Engineer: The target is a type II toxin-antitoxin system VapC family toxin from Bacteroidota.

Target sequence: MDLLLDTHVLLWYISGNSLIPSKLIQTINDETNKCFISIASIWEIVIKLSLNKLEIKGGFNTIEDFLENNDFELLPIDFEHSKRLLNLELIHRDPFDRMIIVQAQAGNMTIISKDAYFKDYNIQVLW

Starting antibody Fv: VH: EVQLVESGGGLIQPGGSLRLSCAASGLLVRNYAMHWVRQAPGKGLEWVSVLSTAGKTNYADSVKGRFTISRNNSKNTLYLQMNSLRAEDTAIYYCARFRRIAFRSWGQGTLVTVSS VL: DIQMTQSPSSVSASVGDRVTITCRASQGIIRHVAWYQQKPGKAPQLLIYAASYLQSGVPPRFSGSGSGTDFTLTITSLQPEDFASYYCQQGYNPTRLTFGGGTKVEIK

Backbone model:
């Protein structure tokens, strides 16, 4: 499976937080699964750090080191993603999550997220 | 099935050089952070070096300036070039793959002995 | 570098015993600890990652706990195949890893 983690799941995984169910940790760590992180999640993190609404022990650069050393692929935003976003139904209004949805649709990926509203879209979601 | 197979170890005099190889099958070395970890006879594990997926390298202070980690993607092989070898470099050298907060794959190791 | 202080350095135990091994980090590392088993003449094998998650195929008599600076590996009923050396390892700084000094579990 190609897995796309939402921003909260990324942060919980980096911190080793037990908020991620053990079954999903096993799925993320499965050798047959590829894991992706949207650049939209990185942008959301930067905004929260700038507003002092988030603290990352060791600083922002630890995220890049984590991705590069733990087999996470960073997804850029392209024009096709923007076209899909234009047509995405306004069920959920968070712009970062809306980008994650269209990237998962474009890449036929499964989203890892606690948020139930992802299931209202034409995408596979695991929690 | 993932396999990591080290080679290139042997007996060498102090000040000499050796190149270790780690041939991989069941994975592409370019896709993972690859490491060297060593173990002196009767001693514990010591981290030596990393090569990240972005090509970034780092080294333990004990080997910095003398050892160089690299890979050849077309041969799917990780390398450790060891120069200016010292008696304290005597160890079994393991190739290891780091993924998802742990070393998930290990080779069987190759012995390097540095003595007169 | 983040120092990992592992204790005890050795323990003598009998089959069926409970064995506890501790590891202390020189700074907070959240839950970024892995535990490895190494049998004589063999490469290390992963037991526990992220402080408490069992690697696939590891018997449930192994468990890990801890967060921050203090971490524990527990074997609840020691079996003959468990006489080996055990190492903790911090993965908090993935560009400069460190291991604990090791614990040799020996038959009494």
């Amino acid at each position: 499976m190609d897995l796309l983690l939402d921003t909260h799941v990324l942060l919980w995984y980096i911190s080793g937080n037990s908020l991620i169910p053990s079954k999903l940790i096993q799925t993320i760590n499965d050798e047959t699964n590829k894991c992706f992180i949207s650049i939209a999640s990185i942008w959301e993190i930067v905004i929260k750090l700038s507003l002092n609404k988030l603290e990352i022990k060791g600083g922002f650069n630890t995220i890049e080191d984590f991705l590069e050393n733990n087999d996470f692929e960073l997804l850029p935003i392209d024009f096709e993603h923007s076209k899909r976003l234009l047509n995405l139904e306004l069920i959920h209004r968070d712009p970062f999550d809306r980008m994650i949805i269209v990237q998962a649709q474009a890449g036929n990926m499964t989203i890892i997220s606690k948020d139930a509203y992802f299931k209202d879209y034409n995408i596979q979601v695991l929690w | 099935e993932v396999q990591l197979v080290e080679s290139g170890g042997g007996l060498i005099q102090p000040g000499g050089s050796l190149r270790l190889s780690c041939a991989a099958s069941g994975l592409l070395v370019r896709n993972y952070a690859m490491h060297w970890v060593r173990q002196a006879p009767g001693k514990g594990l010591e981290w030596v070096s990393v090569l990240s997926t972005a090509g970034k390298t780092n080294y333990a202070d004990s080997v910095k300036g003398r050892f160089t980690i690299s890979r050849n993607n077309s041969k799917n092989t990780l390398y450790l070039q060891m120069n200016s070898l010292r008696a304290e470099d005597t160890a079994i050298y393991y190739c290891a793959r780091f993924r998802r907060i742990a070393f998930r794959s290990w080779g069987q190791g190759t012995l390097v002995t540095v003595s007169s | 570098d983040i120092q990992m202080t592992q204790s005890p350095s050795s323990v003598s135990a009998s089959v069926g015993d409970r064995v506890t091994i501790t590891c202390r980090a020189s700074q907070g590392i959240i839950r970024h600890v892995a535990w490895y088993q190494q049998k004589p003449g063999k490469a290390p094998q992963l037991l526990i990652y992220a402080a408490s998650y069992l690697q696939s195929g590891v018997p449930p008599r192994f468990s890990g706990s801890g967060s921050g600076t203090d971490f524990t590996l527990t074997i609840t009923s020691l079996q003959p195949e468990d006489f080996a050396s055990y190492y903790c390892q911090q993965g908090y700084n993935p560009t400069r890893l460190t291991f604990g000094g090791g614990t040799k579990v020996e038959i009494k």

Analyst: Every structure and outcome here is a computed prediction, and no affinity is measured.

Engineer: Numbering runs sequentially along the heavy chain (HC) and light chain (LC). In CDR-H3, HC Arg99 forms salt bridges with target Glu31 and Asp71 and hydrogen-bonds to the backbone of Asn29, Asp30 and Asn33. Is HC R99K likely to gain or lose affinity?

Analyst: Likely to lose it. Lysine keeps the Asp71 salt bridge, but its only hydrogen bond to the target backbone is at Glu31. It probably retains the cost of a long, flexible chain without arginine's spread of donors.

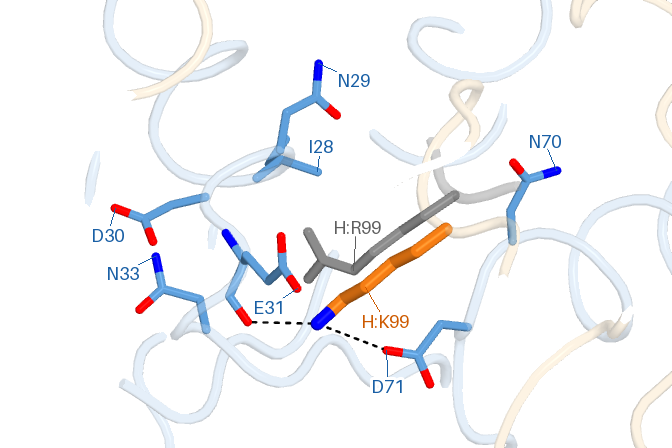
HC R99K near target Asn29, Asp30, Glu31, Asn33 and Asp71, with the old side chain gray, the new one orange and the target blue. Each close-up shows one of several predicted models, with close polar atoms joined by dashes; the discussion ignores those that don't recur across predictions.

Engineer: LC Arg31, in CDR-L1, lies against target Gly16 and hydrogen-bonds to its backbone. What's LC R31H likely to do to binding?

Analyst: Likely enhance it, so this becomes the incumbent. Histidine bonds to the backbone of target Tyr13 and Gly16 and rests against Ile14, Ser15 and Gly16, while LC His32 gains contact with target Phe66. The compact ring may settle more closely in this particular pose.

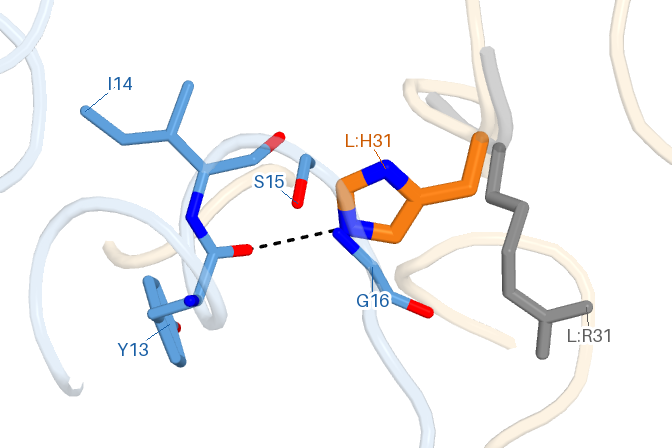
LC R31H beside target Tyr13, Ile14, Ser15 and Gly16.

Engineer: LC His32 bonds to the backbone of target Ile14 and touches Phe66. LC Tyr53, in CDR-L2, rests on target Ser22 and Ile25. Does binding survive LC H32N with LC Y53F intact?

Analyst: No, it is predicted to weaken. LC Phe53 keeps the tyrosine's contacts, but LC Asn32 only grazes target Ile14. Losing the histidine's interactions is a plausible cause, though this round cannot separate the changes.

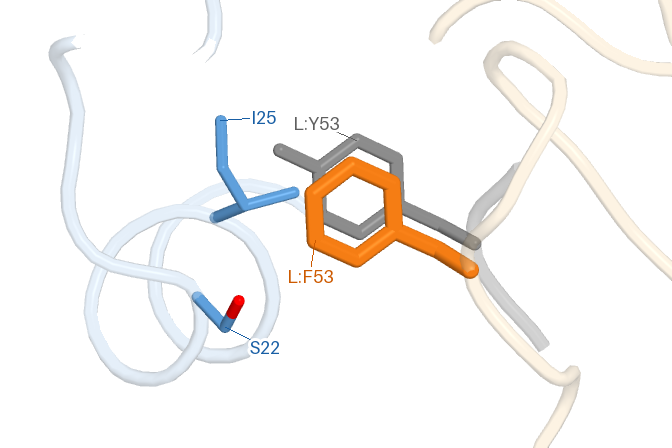
LC Y53F beside target Ser22 and Ile25.

Engineer: In the incumbent, HC Arg99 has its backbone bonds and the salt bridge to target Asp71, and LC Ile30 touches target Ser15 and Lys57. Does HC R99S with LC I30G make a tighter or looser binder?

Analyst: Tighter, by prediction, and both changes carry forward. HC Ser99 hydrogen-bonds to target Asp71, while LC Gly30 just brushes Ser15 and Gly16. LC His31 and Pro94 shed some contacts, but HC Ser52 and Thr53 gain interactions with target Glu68, and HC Arg100 reaches the Asn33 backbone. Smaller residues may let the loops reseat, though neither change can take the credit alone.

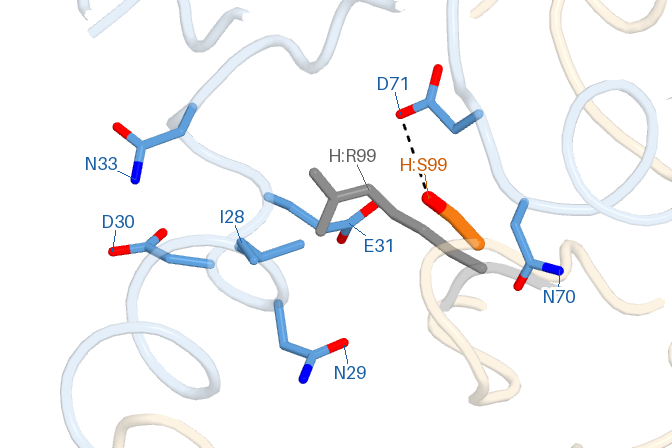
HC R99S near target Asn29, Asp30, Glu31, Asn33 and Asp71.

Engineer: In CDR-H1, HC Tyr32 leans on target Asp71 and HC Ala33 on target Asn69. Assess whether HC Y32I with HC A33V gains or loses affinity.

Analyst: It likely loses. HC Val33 still meets target Asn69, but HC Ile32 finds no stable partner, and the HC Arg100 backbone loses a bond to target Asn70. Either branched side chain could be disturbing the fit.

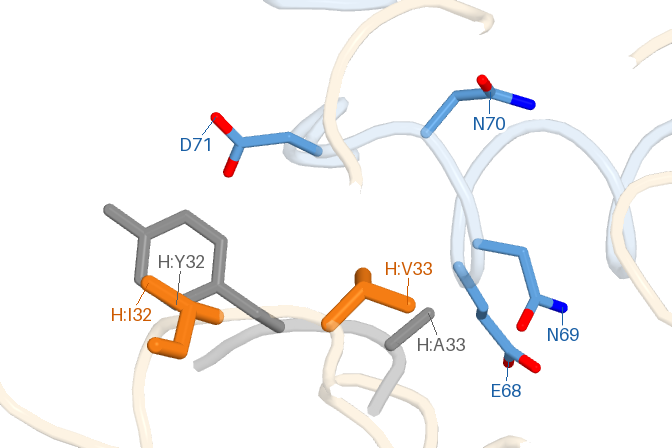
HC Y32I and A33V near target Glu68, Asn69, Asn70 and Asp71.

Engineer: Take HC Ala33 alone, sitting against target Asn69. What is HC A33H likely to do?

Analyst: Likely diminish binding a great deal. Histidine touches target Glu68 and Asn69 and bonds to their backbone. However, HC Thr53 loses its bonds to Glu68, and HC Lys56 loses its salt bridge to target Glu64. The larger ring probably pushes CDR-H2 off the target, so its own new contacts come at its neighbors' expense.

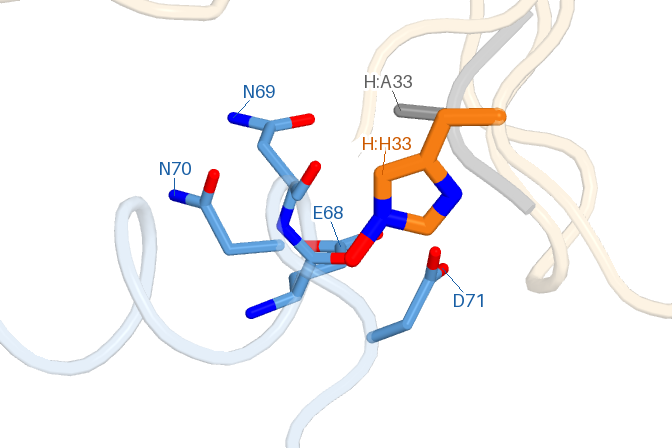
HC A33H near target Glu68, Asn69, Asn70 and Asp71.

Engineer: HC Ser99 bonds to target Asp71. HC Ile101 touches target Phe66 and bonds to Asn70 through its own backbone. Does binding come through HC S99R with HC I101L intact?

Analyst: Yes, predicted binding is about the same, and the incumbent stays. Arginine forms salt bridges with target Glu31 and Asp71, and leucine keeps isoleucine's contacts while adding Tyr13. Meanwhile, HC Arg104 lets go of target Asn29 and Glu31. Gains and losses may cancel, and the extra salt bridges bring no evident net benefit.

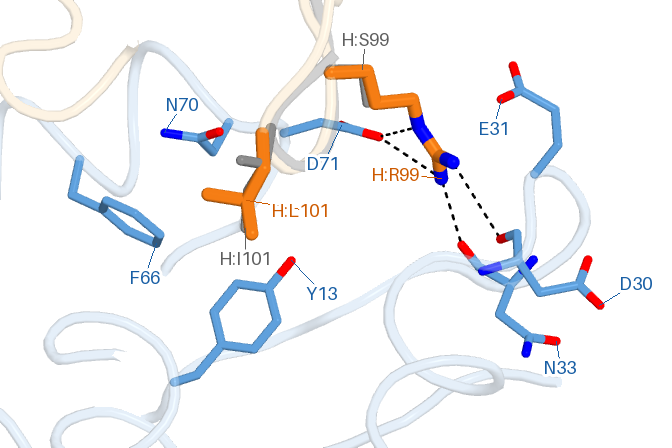
HC S99R and I101L near target Tyr13, Glu31, Phe66, Asn70 and Asp71.

Engineer: HC Arg100 lies against target Asn29, Cys35 and Phe72, bonds to the backbone of Ile28, Asn33, Asn70 and Asp71, and forms a salt bridge with Asp71. Against the incumbent, is HC R100Q tighter or looser?

Analyst: Looser in the model. Glutamine touches target Asn29 and bonds to the Ile28 and Asp30 backbone, and the main-chain link to Asn70 remains. The salt bridge and the Cys35 and Phe72 contacts disappear, suggesting that this site needs arginine's reach and charge.

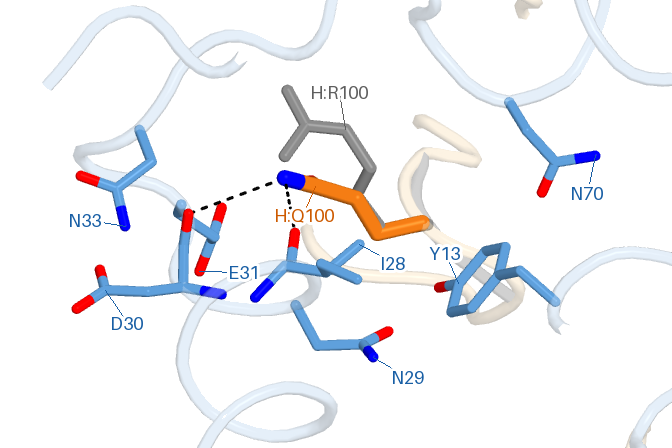
HC R100Q near target Ile28, Asn29, Asp30 and Asn70.

Engineer: Now pair HC R100Q, replacing that same arginine, with LC Y53L. LC Tyr53 currently rests on target Ser22, Ile25 and Gln26 and bonds to the Ser22 backbone. Is affinity likely to rise or fall?

Analyst: Likely to fall. HC Gln100 holds only target Asn29 and Asn70, and LC Leu53 keeps Ile25 and Gln26 but leaves Ser22. Since R100Q is unfavorable by itself, this says little about the leucine.

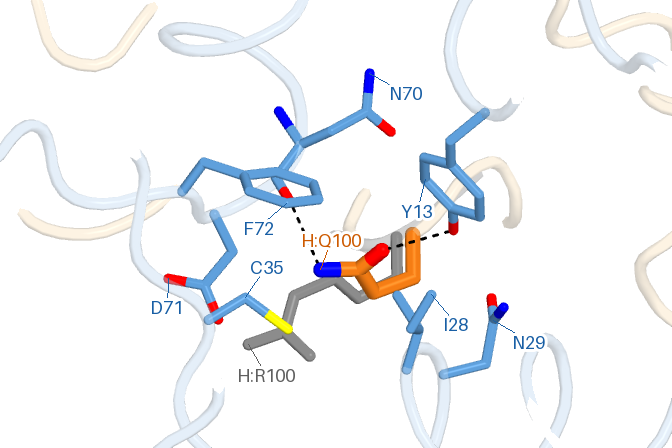
HC R100Q near target Asn29, Cys35, Asn70, Asp71 and Phe72.

Engineer: LC His31 now sits against target Gly16 and Ile25. What's the likely effect of reverting it with LC H31R?

Analyst: Likely next to nothing, so histidine stays. Arginine makes a main-chain bond with target Gly16, while LC His32 stops pressing on target Ile14. Histidine's earlier advantage apparently depends on its surroundings, which have since changed.

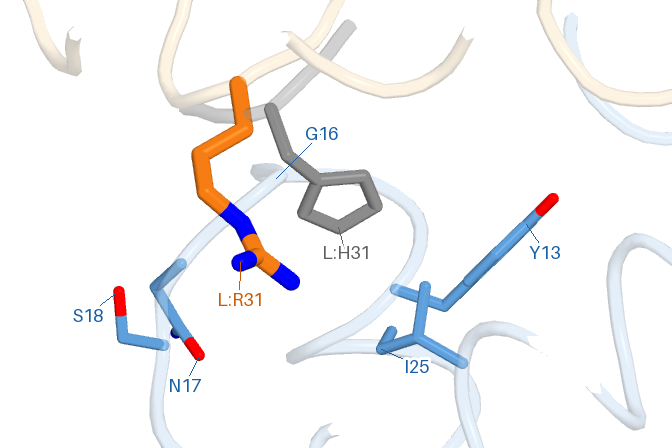
LC H31R near target Tyr13, Gly16 and Ile25.

Engineer: HC Arg100 spans target Ile28 to Phe72, and LC Tyr53 covers target Ser22, Ile25 and Gln26. Does binding survive HC R100L with LC Y53R?

Analyst: No, it is predicted to weaken sharply. HC Leu100 retains only target Asn29 and a main-chain bond to Asn70, and HC Ser99 loses its bond to Asp71. LC Arg53 bonds to target Gln26 but leaves Ser22 and Ile25. Leucine cannot replace arginine's polar network, and a charged residue may cover Ile25 poorly, but their shares of the loss are unknown.

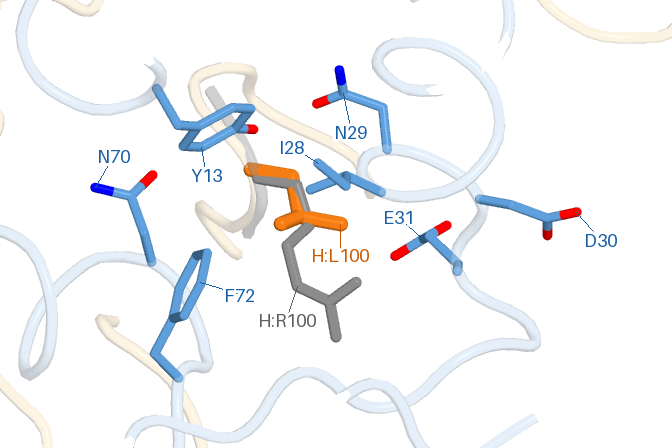
HC R100L near target Ile28, Asn29, Asn70 and Phe72.

Engineer: HC Phe98 only skims target Asn69 and Asn70. Is HC F98Y tighter or looser than the incumbent?

Analyst: Neither. Its predicted affinity roughly matches, and it is not kept. Tyrosine is just as marginal a contact, so the added hydroxyl seems to find no useful partner.

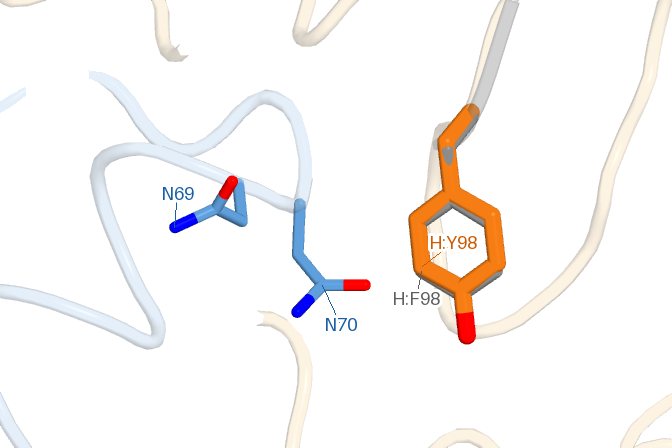
HC F98Y beside target Asn69 and Asn70.

Engineer: LC Tyr92, in CDR-L3, rests on target Ser15. Would LC Y92W gain or lose affinity?

Analyst: Likely neither, and the incumbent stands. Tryptophan rests on the same serine and reaches nothing new, so either aromatic ring appears sufficient.

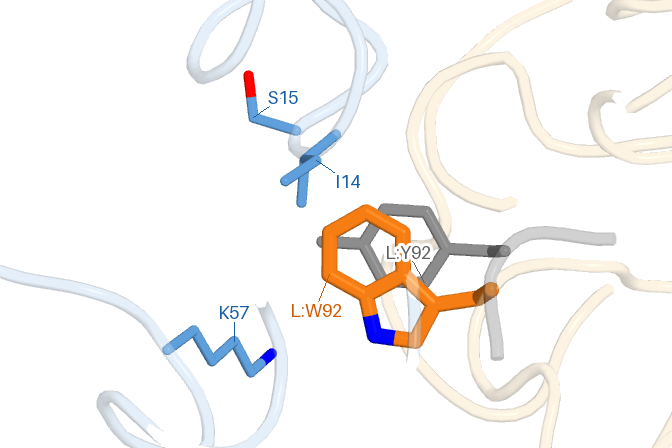
LC Y92W near target Ile14, Ser15 and Lys57.

Engineer: HC Asn31 lightly touches target Asp71, which forms its salt bridge with HC Arg100. What's HC N31S with HC R100V likely to do to binding?

Analyst: Likely diminish it. HC Ser31 is as peripheral as the asparagine. HC Val100 touches target Ile28 and Asn29 and keeps a main-chain bond to Asn70, but has no salt bridge and misses Cys35 and Phe72. The earlier rounds make arginine's removal the likelier cause, though it is not isolated here.

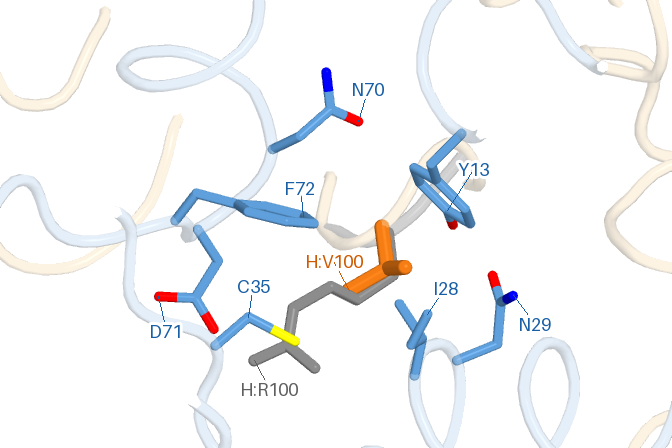
HC R100V near target Ile28, Asn29, Cys35, Asn70, Asp71 and Phe72.

Engineer: LC Tyr53 still bonds to the target Ser22 backbone and lies over Ser22, Ile25 and Gln26. Does binding survive LC Y53F alone?

Analyst: Yes, and it is predicted to improve, making this the incumbent. Phenylalanine keeps target Ile25 and Gln26 but gives up Ser22, and LC His32 no longer presses on target Ile14. The contacts don't explain the gain, though shedding a hydroxyl may make the ring easier to bury. This also points to LC H32N as the problem in the earlier pairing, albeit in a different background.

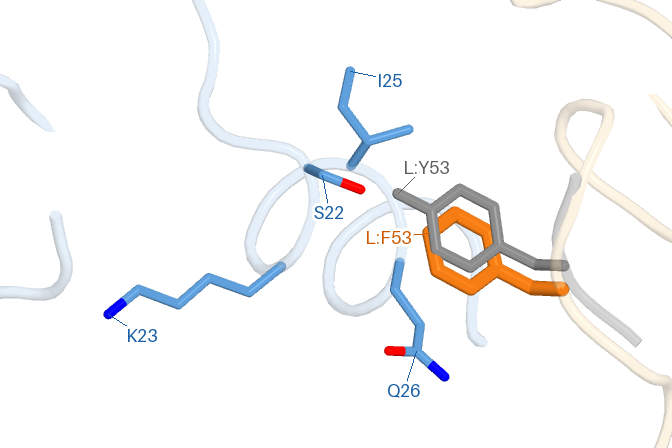
LC Y53F beside target Ser22, Lys23, Ile25 and Gln26.

Engineer: Which design is best overall?

Analyst: The one carrying HC R99S with LC I30G, R31H and Y53F. It is predicted to bind far better than the start, with a confidently modelled interface.

Final sequence: VH: EVQLVESGGGLIQPGGSLRLSCAASGLLVRNYAMHWVRQAPGKGLEWVSVLSTAGKTNYADSVKGRFTISRNNSKNTLYLQMNSLRAEDTAIYYCARFSRIAFRSWGQGTLVTVSS VL: DIQMTQSPSSVSASVGDRVTITCRASQGIGHHVAWYQQKPGKAPQLLIYAASFLQSGVPPRFSGSGSGTDFTLTITSLQPEDFASYYCQQGYNPTRLTFGGGTKVEIK

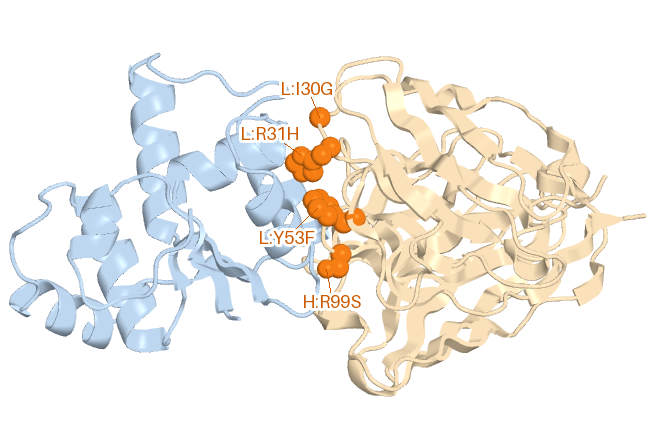
The final complex, with the target pale blue, the binder pale orange and side chains that differ from the start as orange spheres.

Engineer: So what does this target want from a binder?

Analyst: The predictions favor arginine at HC 100, reaching target Cys35 and Phe72 while bonding to nearby backbone and pairing with Asp71. Every design that replaces it fares worse. Beside it, they favor serine or arginine over lysine at HC 99, and isoleucine or leucine at HC 101 against target Phe66.

They also favor a small residue at HC 33, apparently leaving HC Thr53 and Lys56 free to engage the target's acidic Glu64, Asp65 and Glu68. On the light chain, the preferred set is Gly30, His31 and His32 along target Tyr13 to Gly16, with Phe53 over target Ile25 and Gln26. The aromatic swaps at HC 98 and LC 92 make little difference. Above all, the predictions warn against shortening HC 100 or crowding HC 33.